# Shaping a minibinder against a Legionella ArsR-family regulator

The target was a transcriptional regulator of the ArsR family from Legionella, and the sequence used may represent a single domain of it. Its binding site was largely helical, bringing together a stretch near the amino terminus and another near the carboxyl terminus.

Target sequence: MLTQDQIITLSDTLHLMGEANRLKLLITCLQGPKSVSELAEQLHLSVPLTSHHLSLLRSARLLVARREGKHIYYSIFDTHVRCILEDMLKHFTEETEN

Starting minibinder, 80 residues: SEESEEESKEVLREILEKLREYRREGRNMSDEELKKVAREAAKVSGNAFYFRAAYMFARRYPGGGLDILIQLLEVFLERS

Co-folded model of the target and the binder:
């Protein structure tokens, strides 16, 4: 049983992850580090909207930002987040069980 | 609409009460039972991601999965 603070944080994180654009950003970042402009282009979103979503995901400790030269790159926060996302993708895409 | 949304919340509250009753009986839910409840909550709420993810967390907590599902449904209803 989780504490009240833990369950509220989990619930908030699930709501944040479930928005279509934010979920797409997370999935795209599974491929490796991506700049804001790369993500905006791939999702067909404006840079400001993309940056806003990335800020929310970073604050929720789902993504981490790293400056390299003139650009900021986003990647999955750690292996725990990666494993959760990969497990969820497998669950949502499975059509048969053996 | 407000009427459709209120109907959905009432069904979710009924699901919550059934889960609380199961907890009071001291019984663990099977993986299939957890899955069915989460699917129904997803359909009723229109939030498939939330409840499918809730199922995934619940199935990973042996002996605690019923409690996790209850807690996530409670928070969902409080925020809606």
């Amino acid at each position: 049983m989780l504490t009240q603070d833990q369950i509220i944080t989990l619930s908030d994180t699930l709501h944040l992850m479930g928005e279509a654009n934010r979920l797409k950003l997370l999935i795209t970042c599974l491929q490796g580090p991506k700049s804001v402009s790369e993500l905006a282009e791939q999702l067909h979103l404006s840079v400001p909207l993309t940056s806003h979503h990335l800020s929310l995901l970073r604050s929720a400790r789902l993504l981490v930002a790293r400056r390299e030269g003139k650009h900021i790159y986003y990647s999955i926060f750690d292996t725990h987040v990666r494993c959760i996302l990969e497990d969820m993708l497998k669950h949502f895409t499975e059509e048969t069980e053996n | 609409s407000e009427e459709s949304e209120e109907e959905s919340k009432e069904v979710l509250r009924e699901i919550l009460e059934k889960l609380r009753e199961y907890r009071r009986e001291g019984r663990n839910m099977s993986d299939e039972e957890l899955k069915k409840v989460a699917r129904e909550a997803a359909k009723v709420s229109g939030n498939a991601f939330y409840f499918r993810a809730a199922y995934m967390f619940a199935r990973r907590y042996p002996g605690g999965g019923l409690d996790i599902l209850i807690q996530l449904l409670e928070v969902f209803l409080e925020r809606s």

The target offered hydrophobic side chains, including Ile7, Leu10, Leu14, Met17, Leu23, Ile84, Met88 and Phe92, alongside the polar Ser11, His15 and His91 and the acidic Asp12, Asp87 and Glu95. The binder met this surface mainly with its third and fourth helices.

All structures and effects on binding were computed rather than measured, and may be mistaken. Each round compared a variant with the incumbent, the best design up to that point.

## Helices 3 and 4 against the target

Round 1 introduced p.Val75Ala in binder helix 4, and the variant ranked higher. Valine had rested against target Ile7 and Ser11, whereas alanine only grazed them. Elsewhere, binder Arg79 gained contact with target His15, and binder Phe49 lost contact with target Phe92. Alanine favors helices more than the branched valine does, and its smaller size may have let the neighboring residues settle. The mutation was carried forward.

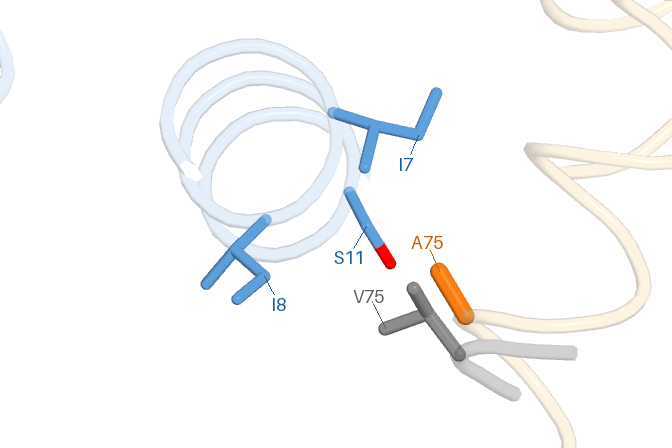
Binder p.Val75Ala beside target Ile7, Ile8 and Ser11, with the old side chain gray, the new one orange and the target residues blue. These views use one predicted model apiece and draw its polar contacts as dashes; the text goes by what most predictions agree on, which may be fewer bonds.

Round 2 combined p.Arg39Glu in helix 2 with p.Phe49Tyr in helix 3, and was predicted to bind far more weakly. Binder Arg39 had formed a salt bridge with target Glu95, while binder Phe49 had nestled among target Leu14, Met17, Gly18, Leu23 and Met88. The variant could not be placed reliably on the target. Either repulsion between glutamates or a hydroxyl in a nonpolar pocket could have been responsible.

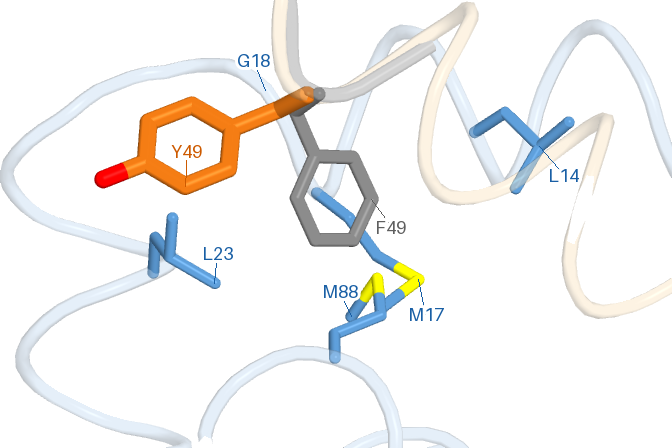
Binder p.Phe49Tyr among target Leu14, Met17, Gly18, Leu23 and Met88.

In round 3, p.Ile68Lys and p.Arg79Ile, both in helix 4, ranked far lower. In the incumbent, Ile68 had touched target Leu2, and Arg79 had paired with target Asp12 while leaning on target His15. No dependable arrangement emerged for the variant. It put a charge at a hydrophobic contact and removed one from an ion pair, so both mutations were plausible causes.

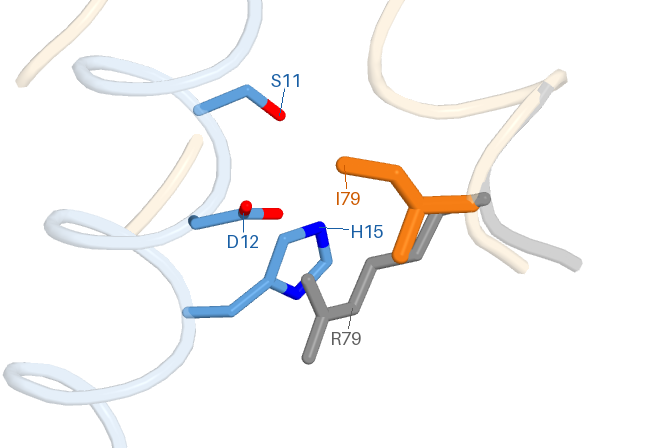
Binder p.Arg79Ile near target Ser11, Asp12 and His15, with the variant superimposed on the earlier design's pose.

Round 4 made p.Arg52Thr and p.Phe57Leu in helix 3, a pair predicted to improve binding. Binder Arg52 had lain against target Met88 and Phe92 and bridged to target Glu95; threonine instead touched target Met88 and His91. At binder position 57, leucine kept the contact with target Leu10 but gave up target Ile84. These contacts did not readily explain the gain, and neither mutation could be credited alone. Both entered the incumbent.

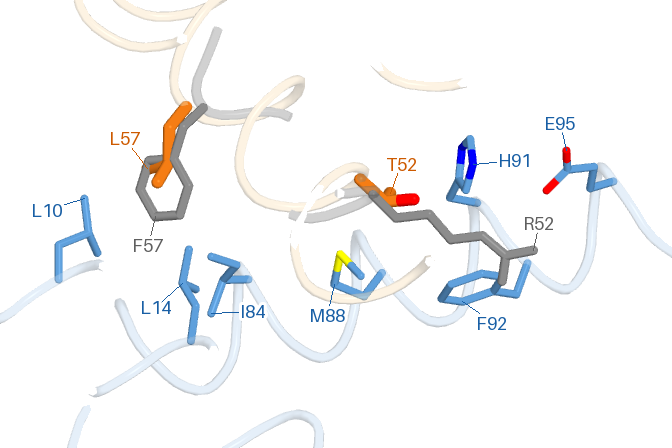
Binder p.Arg52Thr and p.Phe57Leu with target Leu10, Leu14, Ile84, Met88, His91, Phe92 and Glu95.

## Around target Ser11, Asp12 and His15

The mutations of round 5, p.Phe76Leu and p.Arg79Leu in helix 4, were predicted to be severely damaging. Both leucines still reached target His15, but binder Leu79 could only lie against target Asp12, where arginine had made a salt bridge. Farther away, binder Arg60 lost its bridge to target Asp87, and binder Leu57 and Leu72 parted from target Leu10 and Leu14, respectively. Together with a new contact between binder Phe49 and target Leu85, these losses suggested a wider shift of the interface.

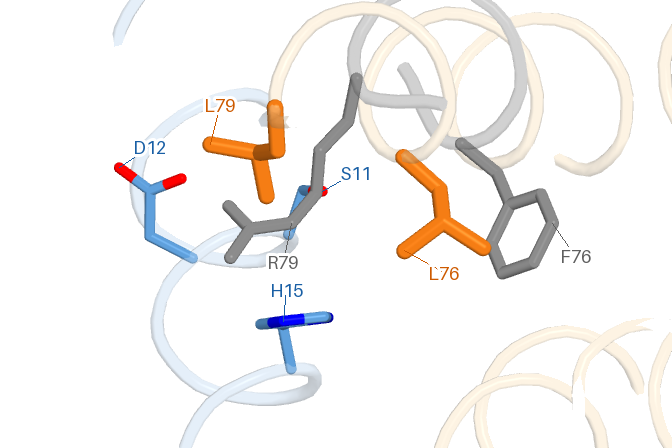
Binder p.Arg79Leu and p.Phe76Leu opposite target Ser11, Asp12 and His15.

Round 6 tested p.Arg79Asn alone, and it ranked lower. The short, neutral asparagine merely brushed target Ser11 and Asp12, forfeiting both the salt bridge and the contact with target His15. A new hydrogen bond from binder Tyr61 to the backbone of target Met1 evidently did not compensate. This single mutation suggested that arginine's charge, its reach or both were useful here.

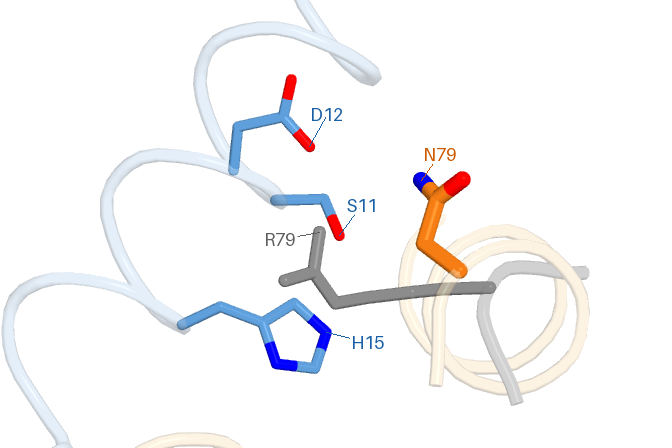
Binder p.Arg79Asn beside target Ser11, Asp12 and His15.

Round 7 brought together p.Tyr50Phe, p.Ala75Glu and p.Arg79Phe, which were predicted to impair binding greatly. In helix 3, binder Phe50 retained tyrosine's contacts with target Ser11, Leu14 and His15 but lacked its hydrogen bond to that serine. Binder Glu75 pressed against the same serine, which alanine had scarcely reached, and binder Phe79 kept target His15 without bridging to target Asp12. Although binder Phe49 gained contact with target Leu14, the missing polar interactions or the added bulk and charge at position 75 may have outweighed it.

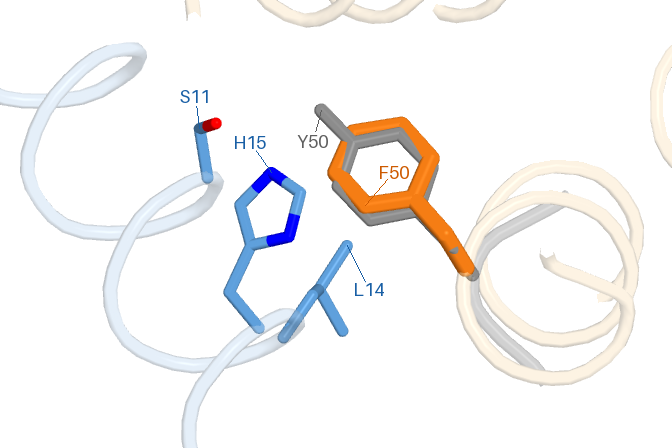
Binder p.Tyr50Phe with target Ser11, Leu14 and His15.

## The binding face of helix 3

With p.Phe49Tyr and p.Tyr50Trp, the round 8 variant ranked far lower. Binder Phe49 had fitted against target Met17, Gly18, Leu23 and Met88, and binder Tyr50 against target Ser11, Leu14 and His15. The new complex was too uncertain for its contacts to be read. Enlarging adjacent aromatic side chains may have crowded this surface.

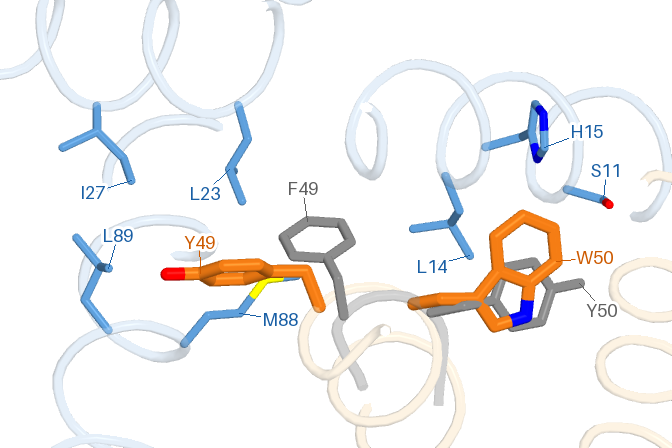
Binder p.Phe49Tyr and p.Tyr50Trp amid target Ser11, Leu14, His15, Leu23, Ile27, Met88 and Leu89.

Round 9 paired p.Met56Gly with p.Arg79Tyr, and much weaker binding was predicted. Binder Met56 had covered target Asp87 and Met88, while binder Arg79 had engaged target Asp12 and His15. The variant had no convincing docked position. Glycine removes side-chain packing and tends to loosen a helix, and tyrosine cannot replace a positive charge; either could have contributed.

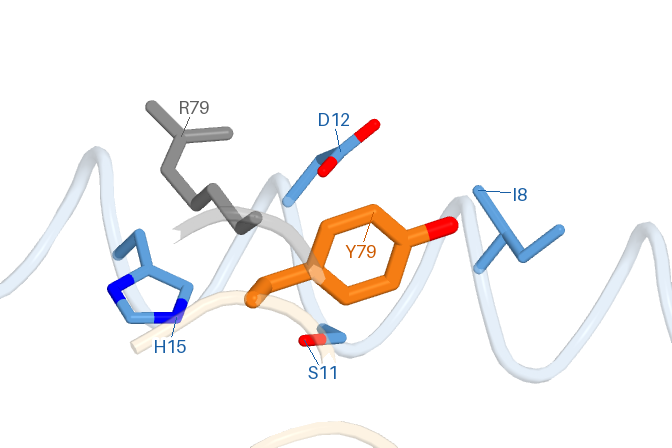
Binder p.Arg79Tyr near target Ile8, Ser11, Asp12 and His15.

In round 10, p.Tyr50Asn by itself was predicted to be highly damaging. The tyrosine had hydrogen-bonded to target Ser11 while laying its ring against target Leu14 and His15, and without it the binder's placement became uncertain. Asparagine can also form hydrogen bonds, but it was probably too short and polar to fill the ring's place.

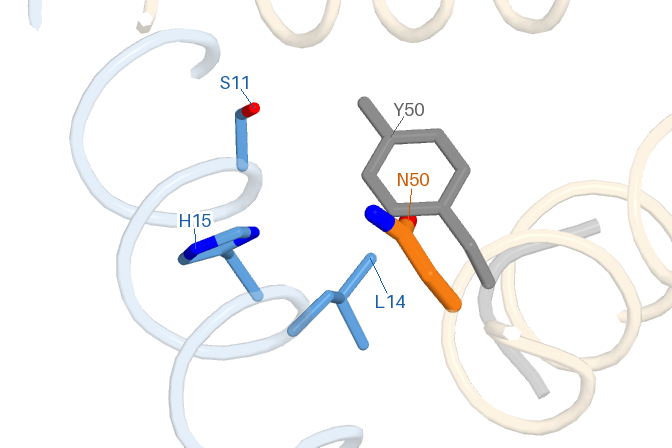
Binder p.Tyr50Asn facing target Ser11, Leu14 and His15.

## Beside target Phe92 and His15

Round 11 introduced p.Ala48Glu in helix 3, and the design was predicted to bind more tightly. Alanine had sat against target Phe92, whereas glutamate made only glancing contact with it. No new salt bridge appeared, so the contacts left the improvement unexplained. This variant became the incumbent.

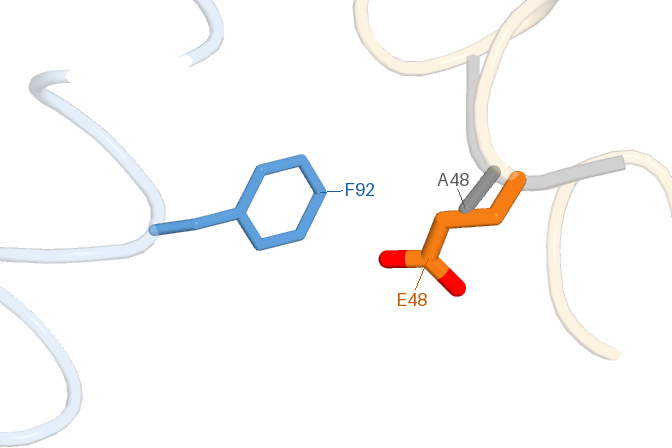
Binder p.Ala48Glu next to target Phe92.

In round 12, p.Phe76Tyr in helix 4 was predicted to be tolerated, ranking about level with the incumbent. Either ring lay against target His15, and the added hydroxyl apparently neither found a partner nor obstructed the fit. The incumbent kept its phenylalanine.

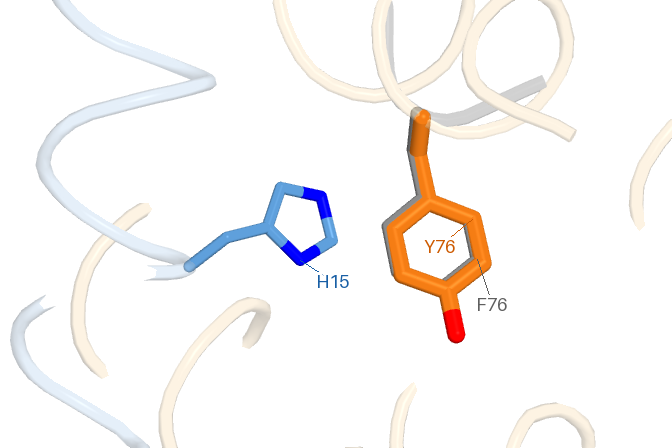
Binder p.Phe76Tyr next to target His15.

## From target Ser11 across to Asp87 and Met88

Round 13 combined p.Tyr50Trp and p.Arg60Lys in helix 3, and the result ranked far lower. Binder Lys60 preserved the salt bridge to target Asp87. Binder Trp50 kept tyrosine's packing partners and hydrogen-bonded to target His15 and the backbone of target Ser11. Binder Glu48 also gained contact with target Phe92, and binder Tyr61 bonded to the backbone of target Met1. However, binder Leu72 lost target Ser11 and Leu14. The larger indole may have displaced helix 4, though a cost from lysine could not be excluded.

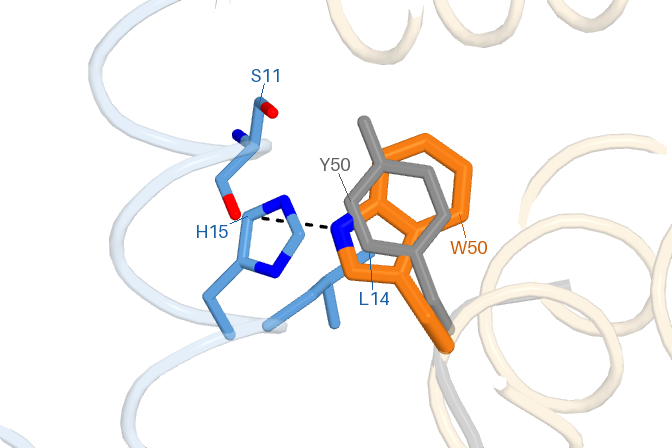
Binder p.Tyr50Trp with target Ser11, Leu14 and His15.

The sole mutation of round 14, p.Arg60Glu, was predicted to impair binding severely. Arginine had formed an ion pair with target Asp87, and the glutamate variant yielded no trustworthy complex. The simplest inference was that reversing the charge had turned attraction into repulsion.

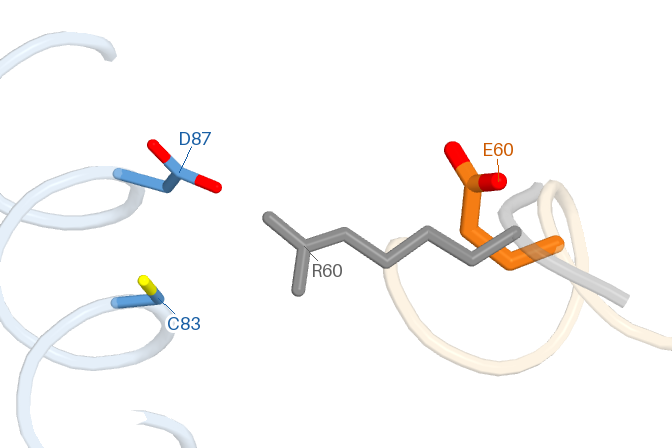
Binder p.Arg60Glu opposite target Cys83 and Asp87.

Round 15 placed p.Phe49Leu, p.Met56Pro and p.Leu57His in helix 3, and the design ranked far lower. Binder Phe49 had occupied the pocket around target Met17 and Leu23, binder Met56 had spanned target Asp87, Met88 and His91, and binder Leu57 had met target Leu10 and Ile84. The replacements could not be located with confidence. Proline might have broken the helix, leucine underfilled the pocket, or histidine brought polarity to a hydrophobic patch.

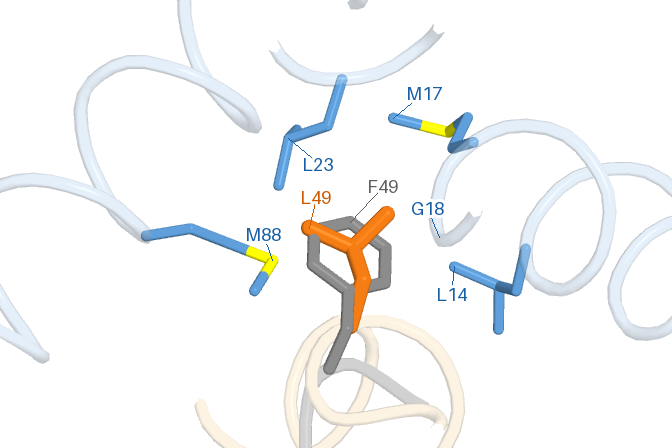
Binder p.Phe49Leu among target Leu14, Met17, Gly18, Leu23 and Met88.

For p.Tyr50Ala in round 16, the prediction was far weaker binding. Trimming the side chain to a methyl group removed the hydroxyl that had bonded to target Ser11 and the ring that had covered target Leu14 and His15. No reliable binding mode remained. Because alanine suits helices well, lost interactions were a likelier cause than a disrupted backbone.

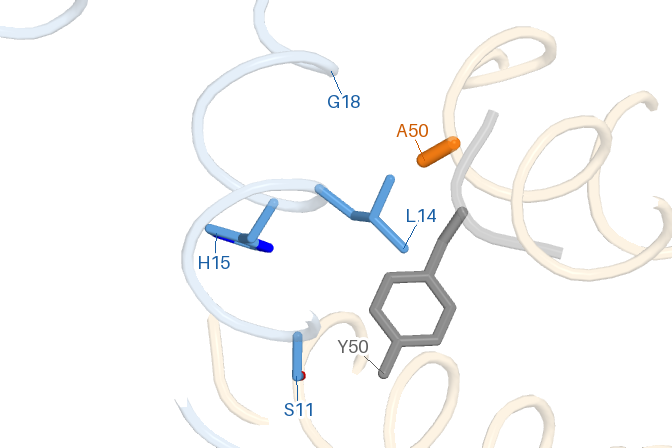
Binder p.Tyr50Ala near target Ser11, Leu14, His15 and Gly18.

Round 17 combined p.Thr52Met, p.Gly64Asn and p.Ile68Leu, a set predicted to be advantageous. In the incumbent, Thr52 had touched only target Met88, whereas methionine also reached target His91. Binder position 64, in a loop, made no persistent contact before or after. Binder Leu68 traded isoleucine's packing against target Leu2 for light contact with target Leu2, Ile7 and Leu10.

Elsewhere, binder Glu48 gained target Phe92 and binder Leu57 gained target Leu14, while binder Leu72 lost target Ile7. Fuller packing along helix 3 was a plausible explanation, but no individual mutation could take the credit. All three were retained.

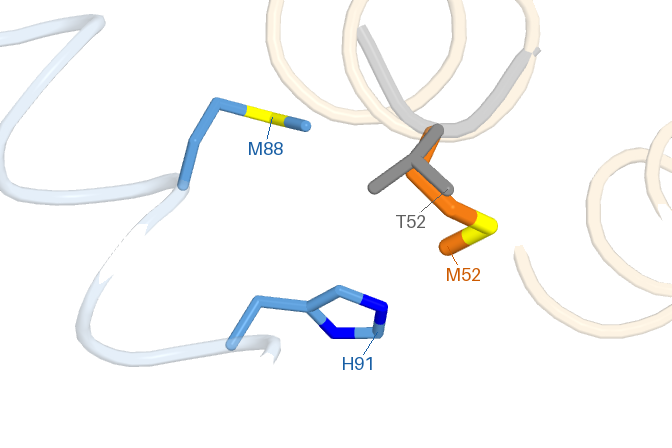
Binder p.Thr52Met beside target Met88 and His91.

In round 18, p.Phe49Gln with p.Arg60Tyr ranked far lower. The incumbent's Phe49 had contacted target Met17, Gly18, Leu23 and Met88, and its Arg60 had bridged to target Asp87. The variant's position on the target was unresolved. A polar amide in the hydrophobic pocket and the loss of a complementary charge were both likely liabilities.

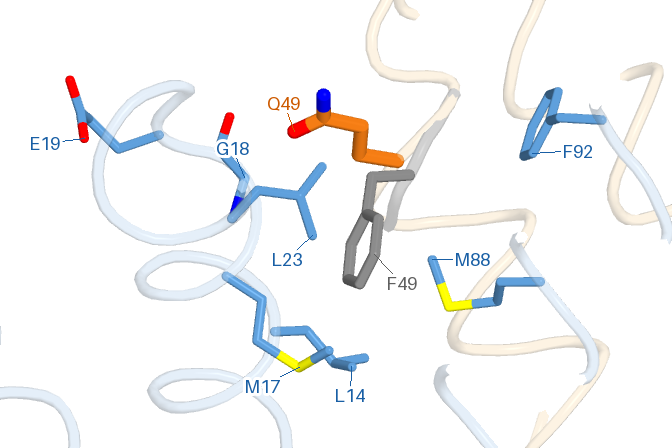
Binder p.Phe49Gln amid target Leu14, Met17, Gly18, Glu19, Leu23, Met88 and Phe92.

## The whole interface

The best design was the one from round 17, which ranked far higher than the starting binder and had a confidently predicted interface. Relative to the start, it carried p.Ala48Glu, p.Arg52Met, p.Phe57Leu, p.Gly64Asn, p.Ile68Leu and p.Val75Ala.

Final sequence: SEESEEESKEVLREILEKLREYRREGRNMSDEELKKVAREAAKVSGNEFYFMAAYMLARRYPGNGLDLLIQLLEAFLERS

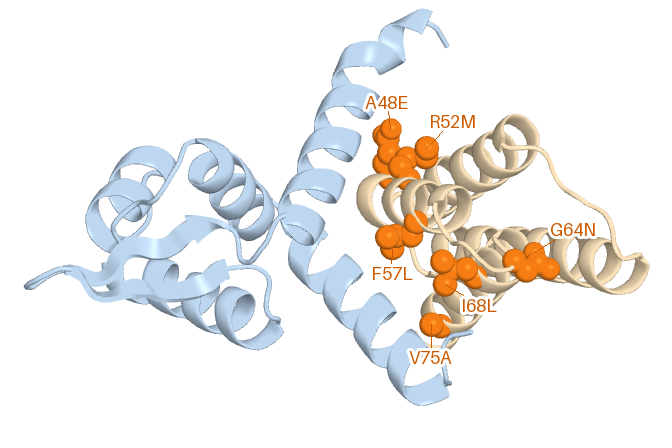
The final complex, with the target pale blue, the binder pale orange and the side chains that differ from the start shown as orange spheres.

The predictions favored a hydrophobic face on binder helix 3, supported by helix 4. The clearest preference was for tyrosine at binder position 50, with its ring against target Leu14 and His15 and a hydrogen bond to target Ser11. Phenylalanine appeared to suit binder position 49, by target Met17, Gly18, Leu23 and Met88, although it was never changed alone. Binder Met52, Ala53, Met56, Leu57 and Leu72 supplied nonpolar packing across target Leu10, Leu14, Ile84, Met88 and His91.

Around that face, the predictions favored arginine at binder positions 60 and 79, opposite target Asp87 and Asp12. Binder Arg39 paired with target Glu95, and binder Tyr61 bonded to the backbone of target Met1 and Leu2, though neither contribution was isolated. Alanine was preferred to valine at binder position 75 and glutamate to alanine at 48, while either phenylalanine or tyrosine served at 76.

The changes most clearly disfavored were shrinking binder Tyr50, placing an acid opposite target Asp87 and giving up the arginine facing target Asp12. On the weaker evidence of combined mutations, the predictions also argued against tryptophan at binder position 50, polar groups at 49, and glycine or proline within helix 3.